# Editing a minibinder against an archaeal HD domain-containing protein

One lysine on the target lies within reach of side chains from two binder helices and the loop between them. It belongs to an HD domain-containing protein from Archaea, whose largely helical site mixes hydrophobic patches with charged groups. The 66-residue minibinder meets it mainly through helix 3.

Target sequence: MPDKLFAINLLKKEGADERVIKHCIAVSKLAVEIACKISKKNKIDVDLNLVKIGGLLHDLGRSKTHGIAHGIVGAEILRNLIKDINLSPNDKIFIEKLARICERHIGAGIDKEEATILGIGEKDYLPETIEEKIIAHADNLIAQDKVAGIEQTIENFERKLGKNHKAVKRIVELNNYINSLLKYSIGLNK

Starting binder sequence: PDLPGLRRFARKFKAQYDYPVDLEEAASPAGLEKLLTLFLLASGYESDWGDDDELEAELRAIVRSS

That lysine is K160. Elsewhere, binder L41 and Y45 lie against mostly hydrophobic surfaces, binder E46 pairs with target R62, and binder W49 rests on target R19, V20, H23, R62 and H66.

All structures and binding changes here are computational predictions, not experimental observations. Each mutant is compared with the template, meaning the best design so far, and edits always refer to binder residues.

## D53W

D53, in helix 4, only grazes target K160. Here's the takeaway for D53W: predicted binding holds about steady. The tryptophan finds no lasting contact, although binder E56 now leans on K160. The ring probably adds little because it has no surface to settle against, and the template is unchanged.

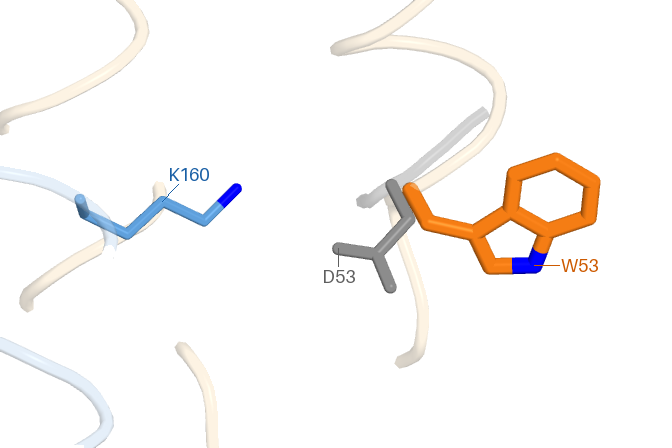
D53W beside target K160, with the old side chain in gray, the new one in orange and target residues in blue. These views use one predicted model apiece and draw its polar contacts as dashes; the text counts only contacts that most of the models share.

## E46D

E46, in helix 3, forms a salt bridge with target R62, hydrogen-bonds to H70 and lies against G67 and I68. The computed call on E46D is neutral, so E46 stays. The shorter aspartate retains only the salt bridge, while binder S47 gains a hydrogen bond to target N156. Either the charge pair is what matters most here, or the new bond offsets the losses.

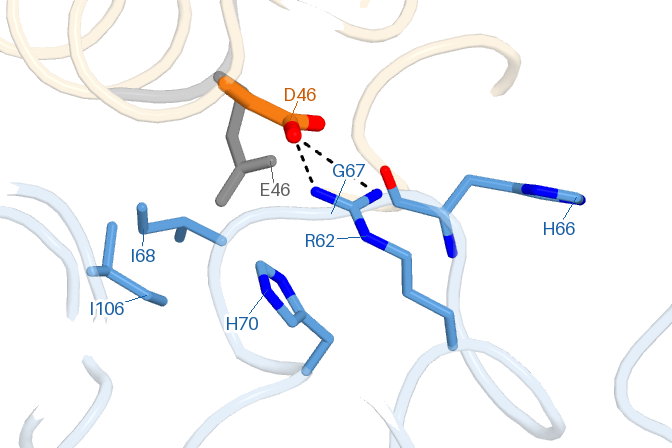
E46D with target R62, H66, G67, I68, H70 and I106.

## D53Q

This edit removes the charge from D53, which has just a glancing contact with target K160. Here's what D53Q does: it leaves predicted affinity about the same. Glutamine brushes target R159, and binder E56 again settles against K160. The position seems too peripheral to matter much, and the edit is set aside.

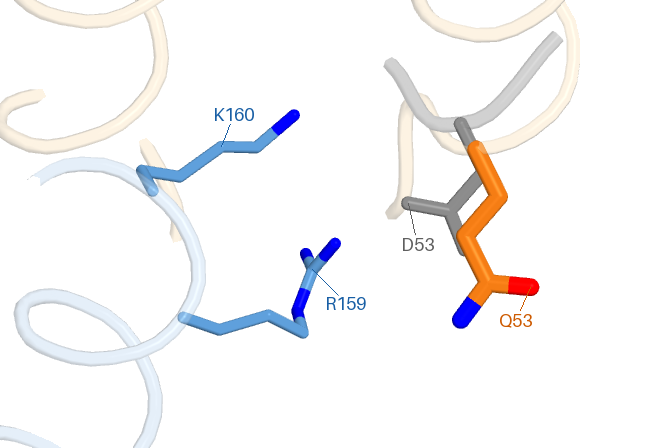
D53Q near target R159 and K160.

## L40R

L40, in helix 3, makes light contact with target K160 and L161. Honestly, the L40R mutant looks like a wash in the predictions. Arginine hydrogen-bonds to the backbone of both residues, and binder D53 gains a salt bridge with target R159. Such polar contacts may only repay the cost of shedding water. The template keeps L40.

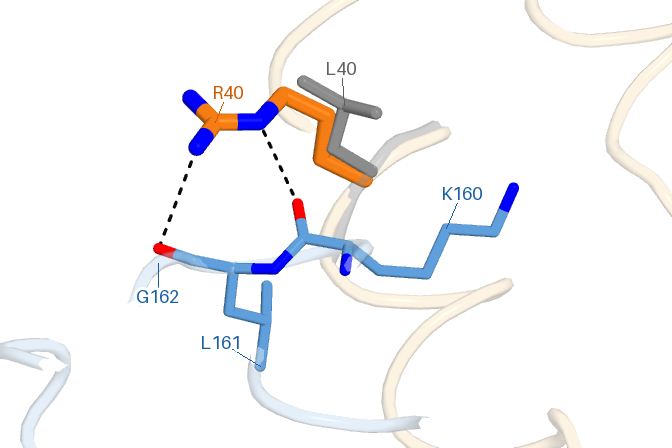
L40R with target K160, L161 and G162.

## L38T/D52S

L38, in helix 3, rests on target I117 and L118, while loop residue D52 forms a salt bridge with target K160. The takeaway for this pair is that predicted binding improves, and it becomes the template.

T38 keeps the contact with I117 alone, and S52 hydrogen-bonds to K160. Binder D53 now forms salt bridges with both target R159 and K160. Removing one acid from a crowded acidic stretch may let its neighbors arrange themselves better, but neither edit is tested alone, so neither can take the credit.

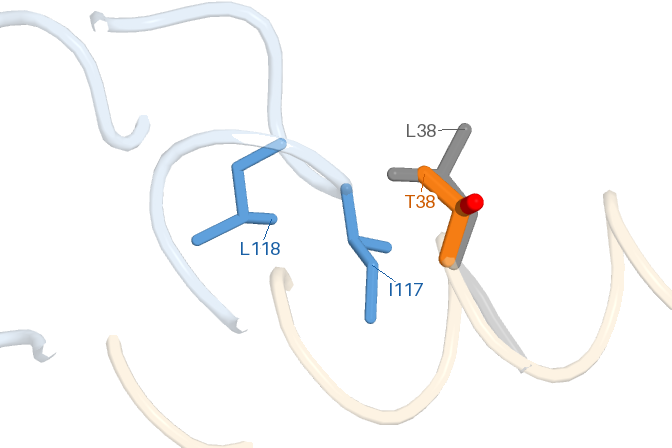
L38T against target I117 and L118.

## L40D

An acid replaces L40, which still skims target K160 and L161. Evaluated for its effect on modelled binding, L40D comes out unfavorable and is dropped. Aspartate stays in faint contact with both residues without pairing with the lysine, and binder D53 loses its bridge to target R159. Aspartate's poor fit to helices is one plausible cause, as is extra charge on an already acidic binder.

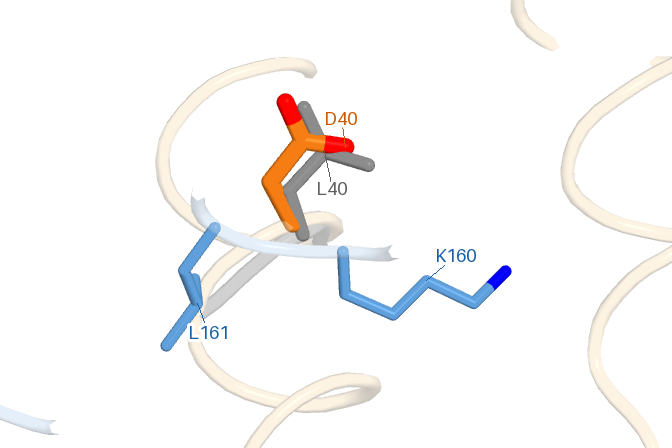
L40D beside target K160 and L161.

## L40W

The same leucine, at the fringe of target K160 and L161, now becomes a large aromatic. What L40W does is lower predicted affinity, so L40 remains. The tryptophan and binder S43 both press against K160, while binder D53 loses its salt bridge to that lysine. The ring may crowd K160 out of a more comfortable arrangement.

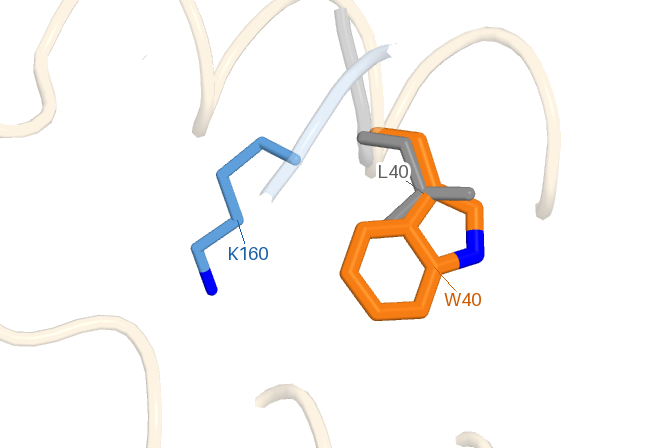
L40W next to target K160.

## L41Y

L41, in helix 3, nestles among target E114, I117, L118 and L161. The L41Y mutant looks like a step backward in predicted binding and is not kept. Tyrosine retains those neighbors and adds packing and a hydrogen bond with target H165. Binder S43 and S47 also gain contacts, with target K160 and N156 respectively.

However, binder Y45 loses its packing against target E114 and A167. The likely lesson is that a bigger residue can collect contacts while disturbing a neighbor one helical turn away.

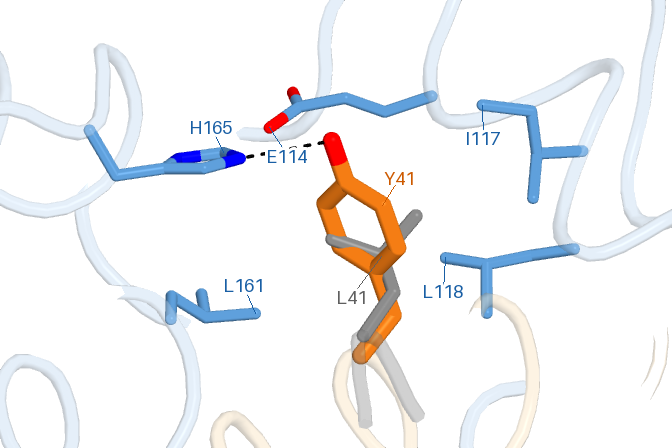
L41Y among target E114, I117, L118, L161 and H165.

## L40V/D53E

L40 lightly touches target K160 and L161, and D53 bridges to target R159 and K160. Here's the takeaway for L40V/D53E: expected binding hardly moves, and the template stands. Valine keeps the light contacts, whereas glutamate has no stable partner. Unless the two edits offset each other, the D53 salt bridges are worth little, which cautions against blaming their loss for the L40D and L40W results.

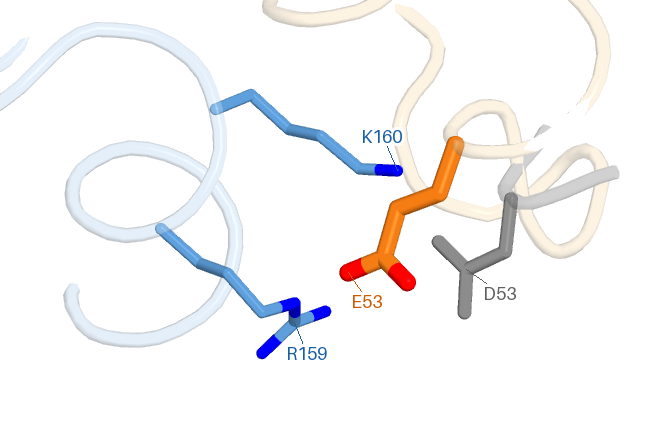
D53E with target R159 and K160.

## L41Y/Y45H

L41 sits against target E114, I117, L118 and L161. Y45 fills a pocket lined by target I68, I106, I110, E114, F157 and A167, hydrogen-bonding to E114, R170 and the backbone of G109. The predicted effect of changing both is strongly unfavorable, and neither edit is kept.

Binder Y41 hydrogen-bonds to target E114 and H165 but leaves I117. H45 retains only I68, I106 and F157, with none of the tyrosine's hydrogen bonds, and binder D18 loses a hydrogen bond to target T65. Since L41Y alone costs less, the histidine probably adds to the damage by falling short of the pocket's polar groups.

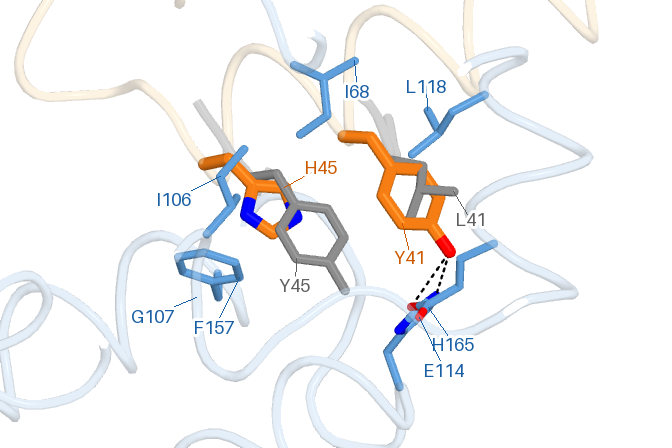
L41Y/Y45H with target I68, I106, G107, E114, L118, F157 and H165.

## Y45A/D53V

Y45 occupies that same pocket, and D53 pairs with target R159 and K160. Here's what Y45A/D53V does to the binder: it lowers computed affinity, leaving the template as it is. Alanine scarcely reaches target I68, I106 and F157, and valine makes no persistent contact. Binder L41 also slips off target I117, though binder S47 gains a hydrogen bond to target N156. The emptied pocket is the likelier cause, given the earlier tolerance at position 53, but this mutant does not separate the edits.

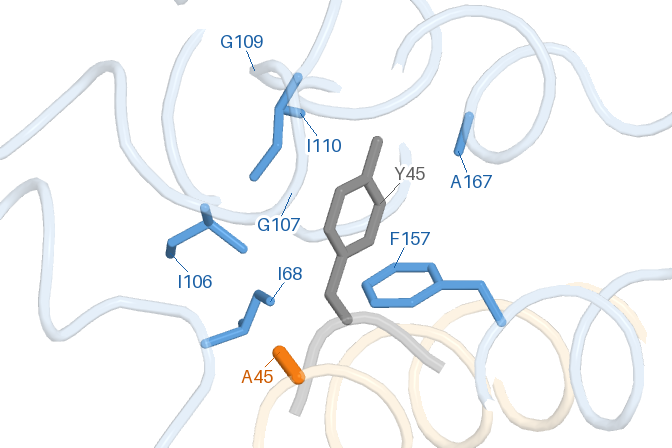
Y45A with target I68, I106, G107, G109, I110, F157 and A167.

## A42W

A42, in helix 3, just brushes target L118. Honestly, A42W looks like a loss for predicted binding, and alanine stays. The tryptophan lies against target I68, and binder S43 packs against target K160. Those gains don't explain the result, though the ring may be too bulky for the helix to seat comfortably.

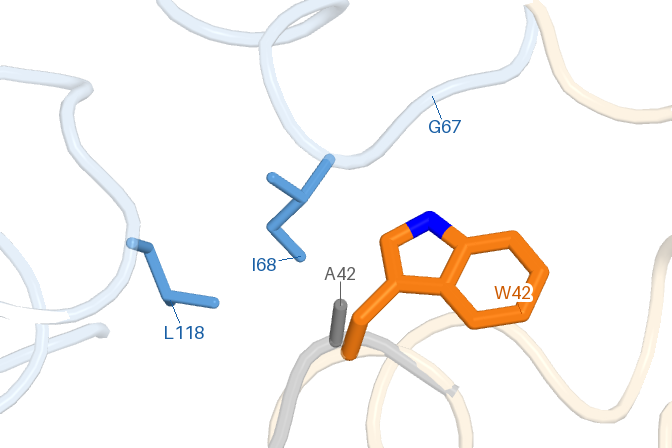
A42W near target G67, I68 and L118.

## D48Q

D48, in helix 3, has a hydrogen bond to target N156 and a backbone hydrogen bond with target Q144. The takeaway here is better predicted binding, so D48Q joins the template.

Glutamine gives up both bonds and only skims target D139, I142, T153 and N156, while binder W49 loses contact with target H66. The contacts alone don't account for the gain. One reasonable inference is that removing a negative charge near target D139 relieves repulsion.

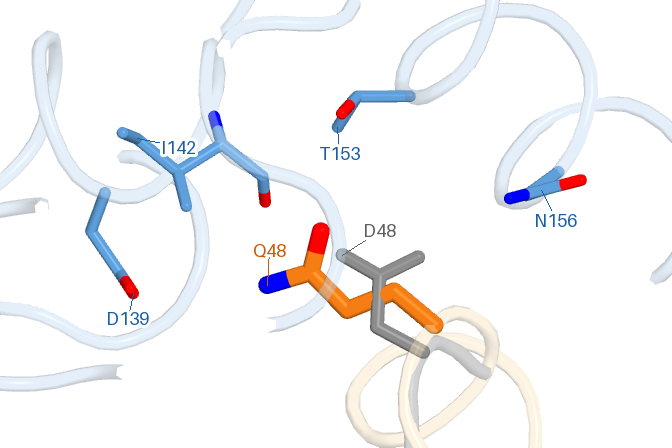
D48Q with target D139, I142, T153 and N156.

## A42G

This edit removes the methyl group from A42, which lightly touches target L118. The call on modelled binding is strongly unfavorable, and the edit is discarded. Glycine still grazes L118, and binder E46 gains contact with target G67, but binder L41 and Y45 lose packing against target I117 and E114 respectively. Glycine's flexibility probably loosens the helix that positions both side chains.

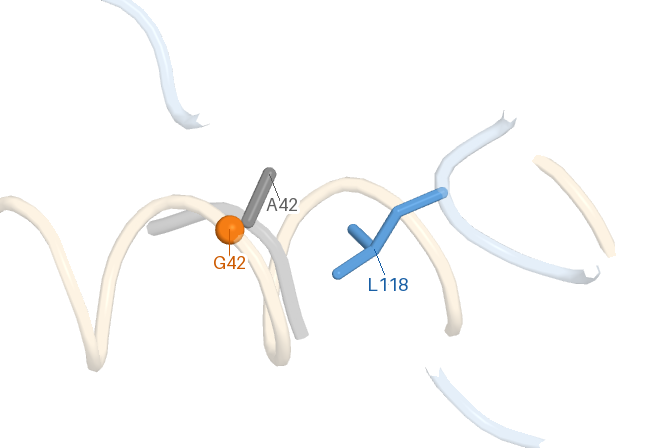
A42G beside target L118.

## S43Q

S43, in helix 3, has only marginal contact with target K160 in this template. What S43Q does is sharply lower predicted affinity, so serine is retained. Glutamine packs against K160 with no other contacts changing, which leaves the size of the drop unexplained. A longer side chain may simply crowd the lysine.

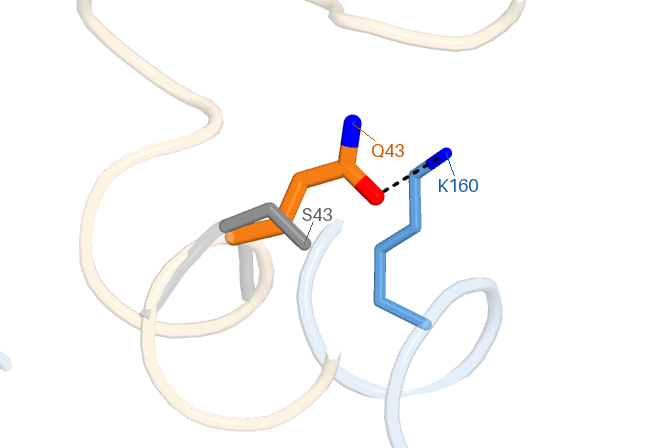
S43Q next to target K160.

## G44A

G44, in helix 3, hardly reaches target F157 and K160. The G44A mutant looks like an improvement in predicted binding and becomes the template. Alanine sits snugly against target F157, K160 and L161. Its methyl group probably fills a small hydrophobic gap, and replacing glycine should also steady the helix.

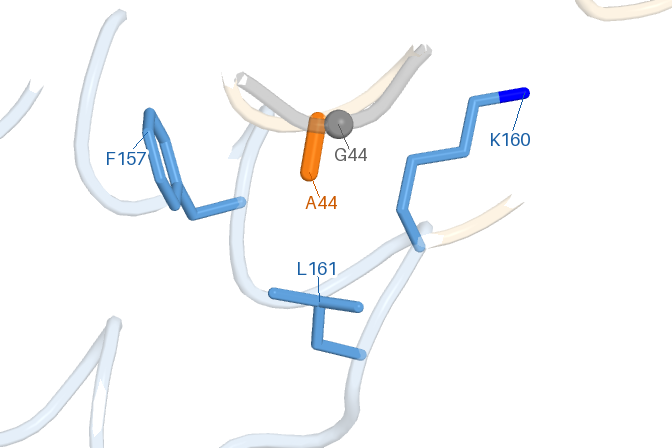
G44A with target F157, K160 and L161.

## A42V

A branched side chain replaces A42 at its faint contact with target L118. Here's the takeaway for A42V: predicted binding is about level, and alanine stays. Valine grazes target I68 and L118. Binder S43 gains packing with target K160, while binder L41 loses it with target E114. There appears to be room for a little extra bulk, but no reward for it.

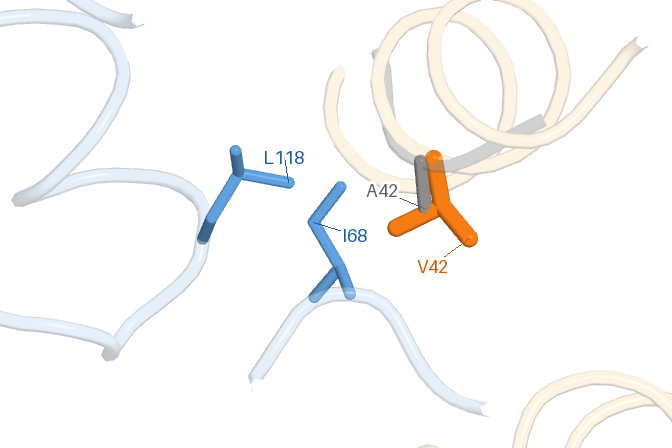
A42V near target I68 and L118.

## The design carrying L38T/G44A/D48Q/D52S

The best design overall carries these four edits. It is predicted to bind far better than the start, with a confidently modelled interface.

Final binder sequence: PDLPGLRRFARKFKAQYDYPVDLEEAASPAGLEKLLTTFLLASAYESQWGDSDELEAELRAIVRSS

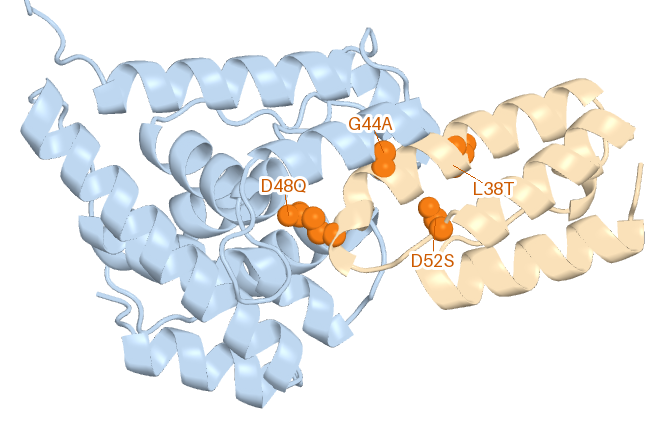
The final complex, with the target in pale blue, the binder in pale orange and the side chains that differ from the start as orange spheres.

## What this target wants from a binder

The predictions favor a well-formed helix 3 presenting leucine at 41, alanine at 44 and tyrosine at 45. Leucine covers the patch around target I117 and L118, alanine fits beside target F157, and tyrosine supplies both a ring for the pocket and a hydroxyl for its polar groups. Either acid at binder position 46 can pair with target R62. Binder W49 covers the patch around target V20 and H23, though no edit tests it.

Toward the edge, the predictions prefer neutral glutamine to aspartate at binder position 48 and favor T38 and S52 as a pair. Position 53 seems permissive, and position 40 accepts leucine, arginine and apparently valine.

The binder substitutions they argue against are aspartate or tryptophan at 40, tyrosine at 41, glycine or tryptophan at 42, glutamine at 43 and, on the evidence of paired edits, smaller residues at 45. Added contacts alone are a poor guide to predicted affinity here, so check whether an edit leaves L41 and Y45 seated.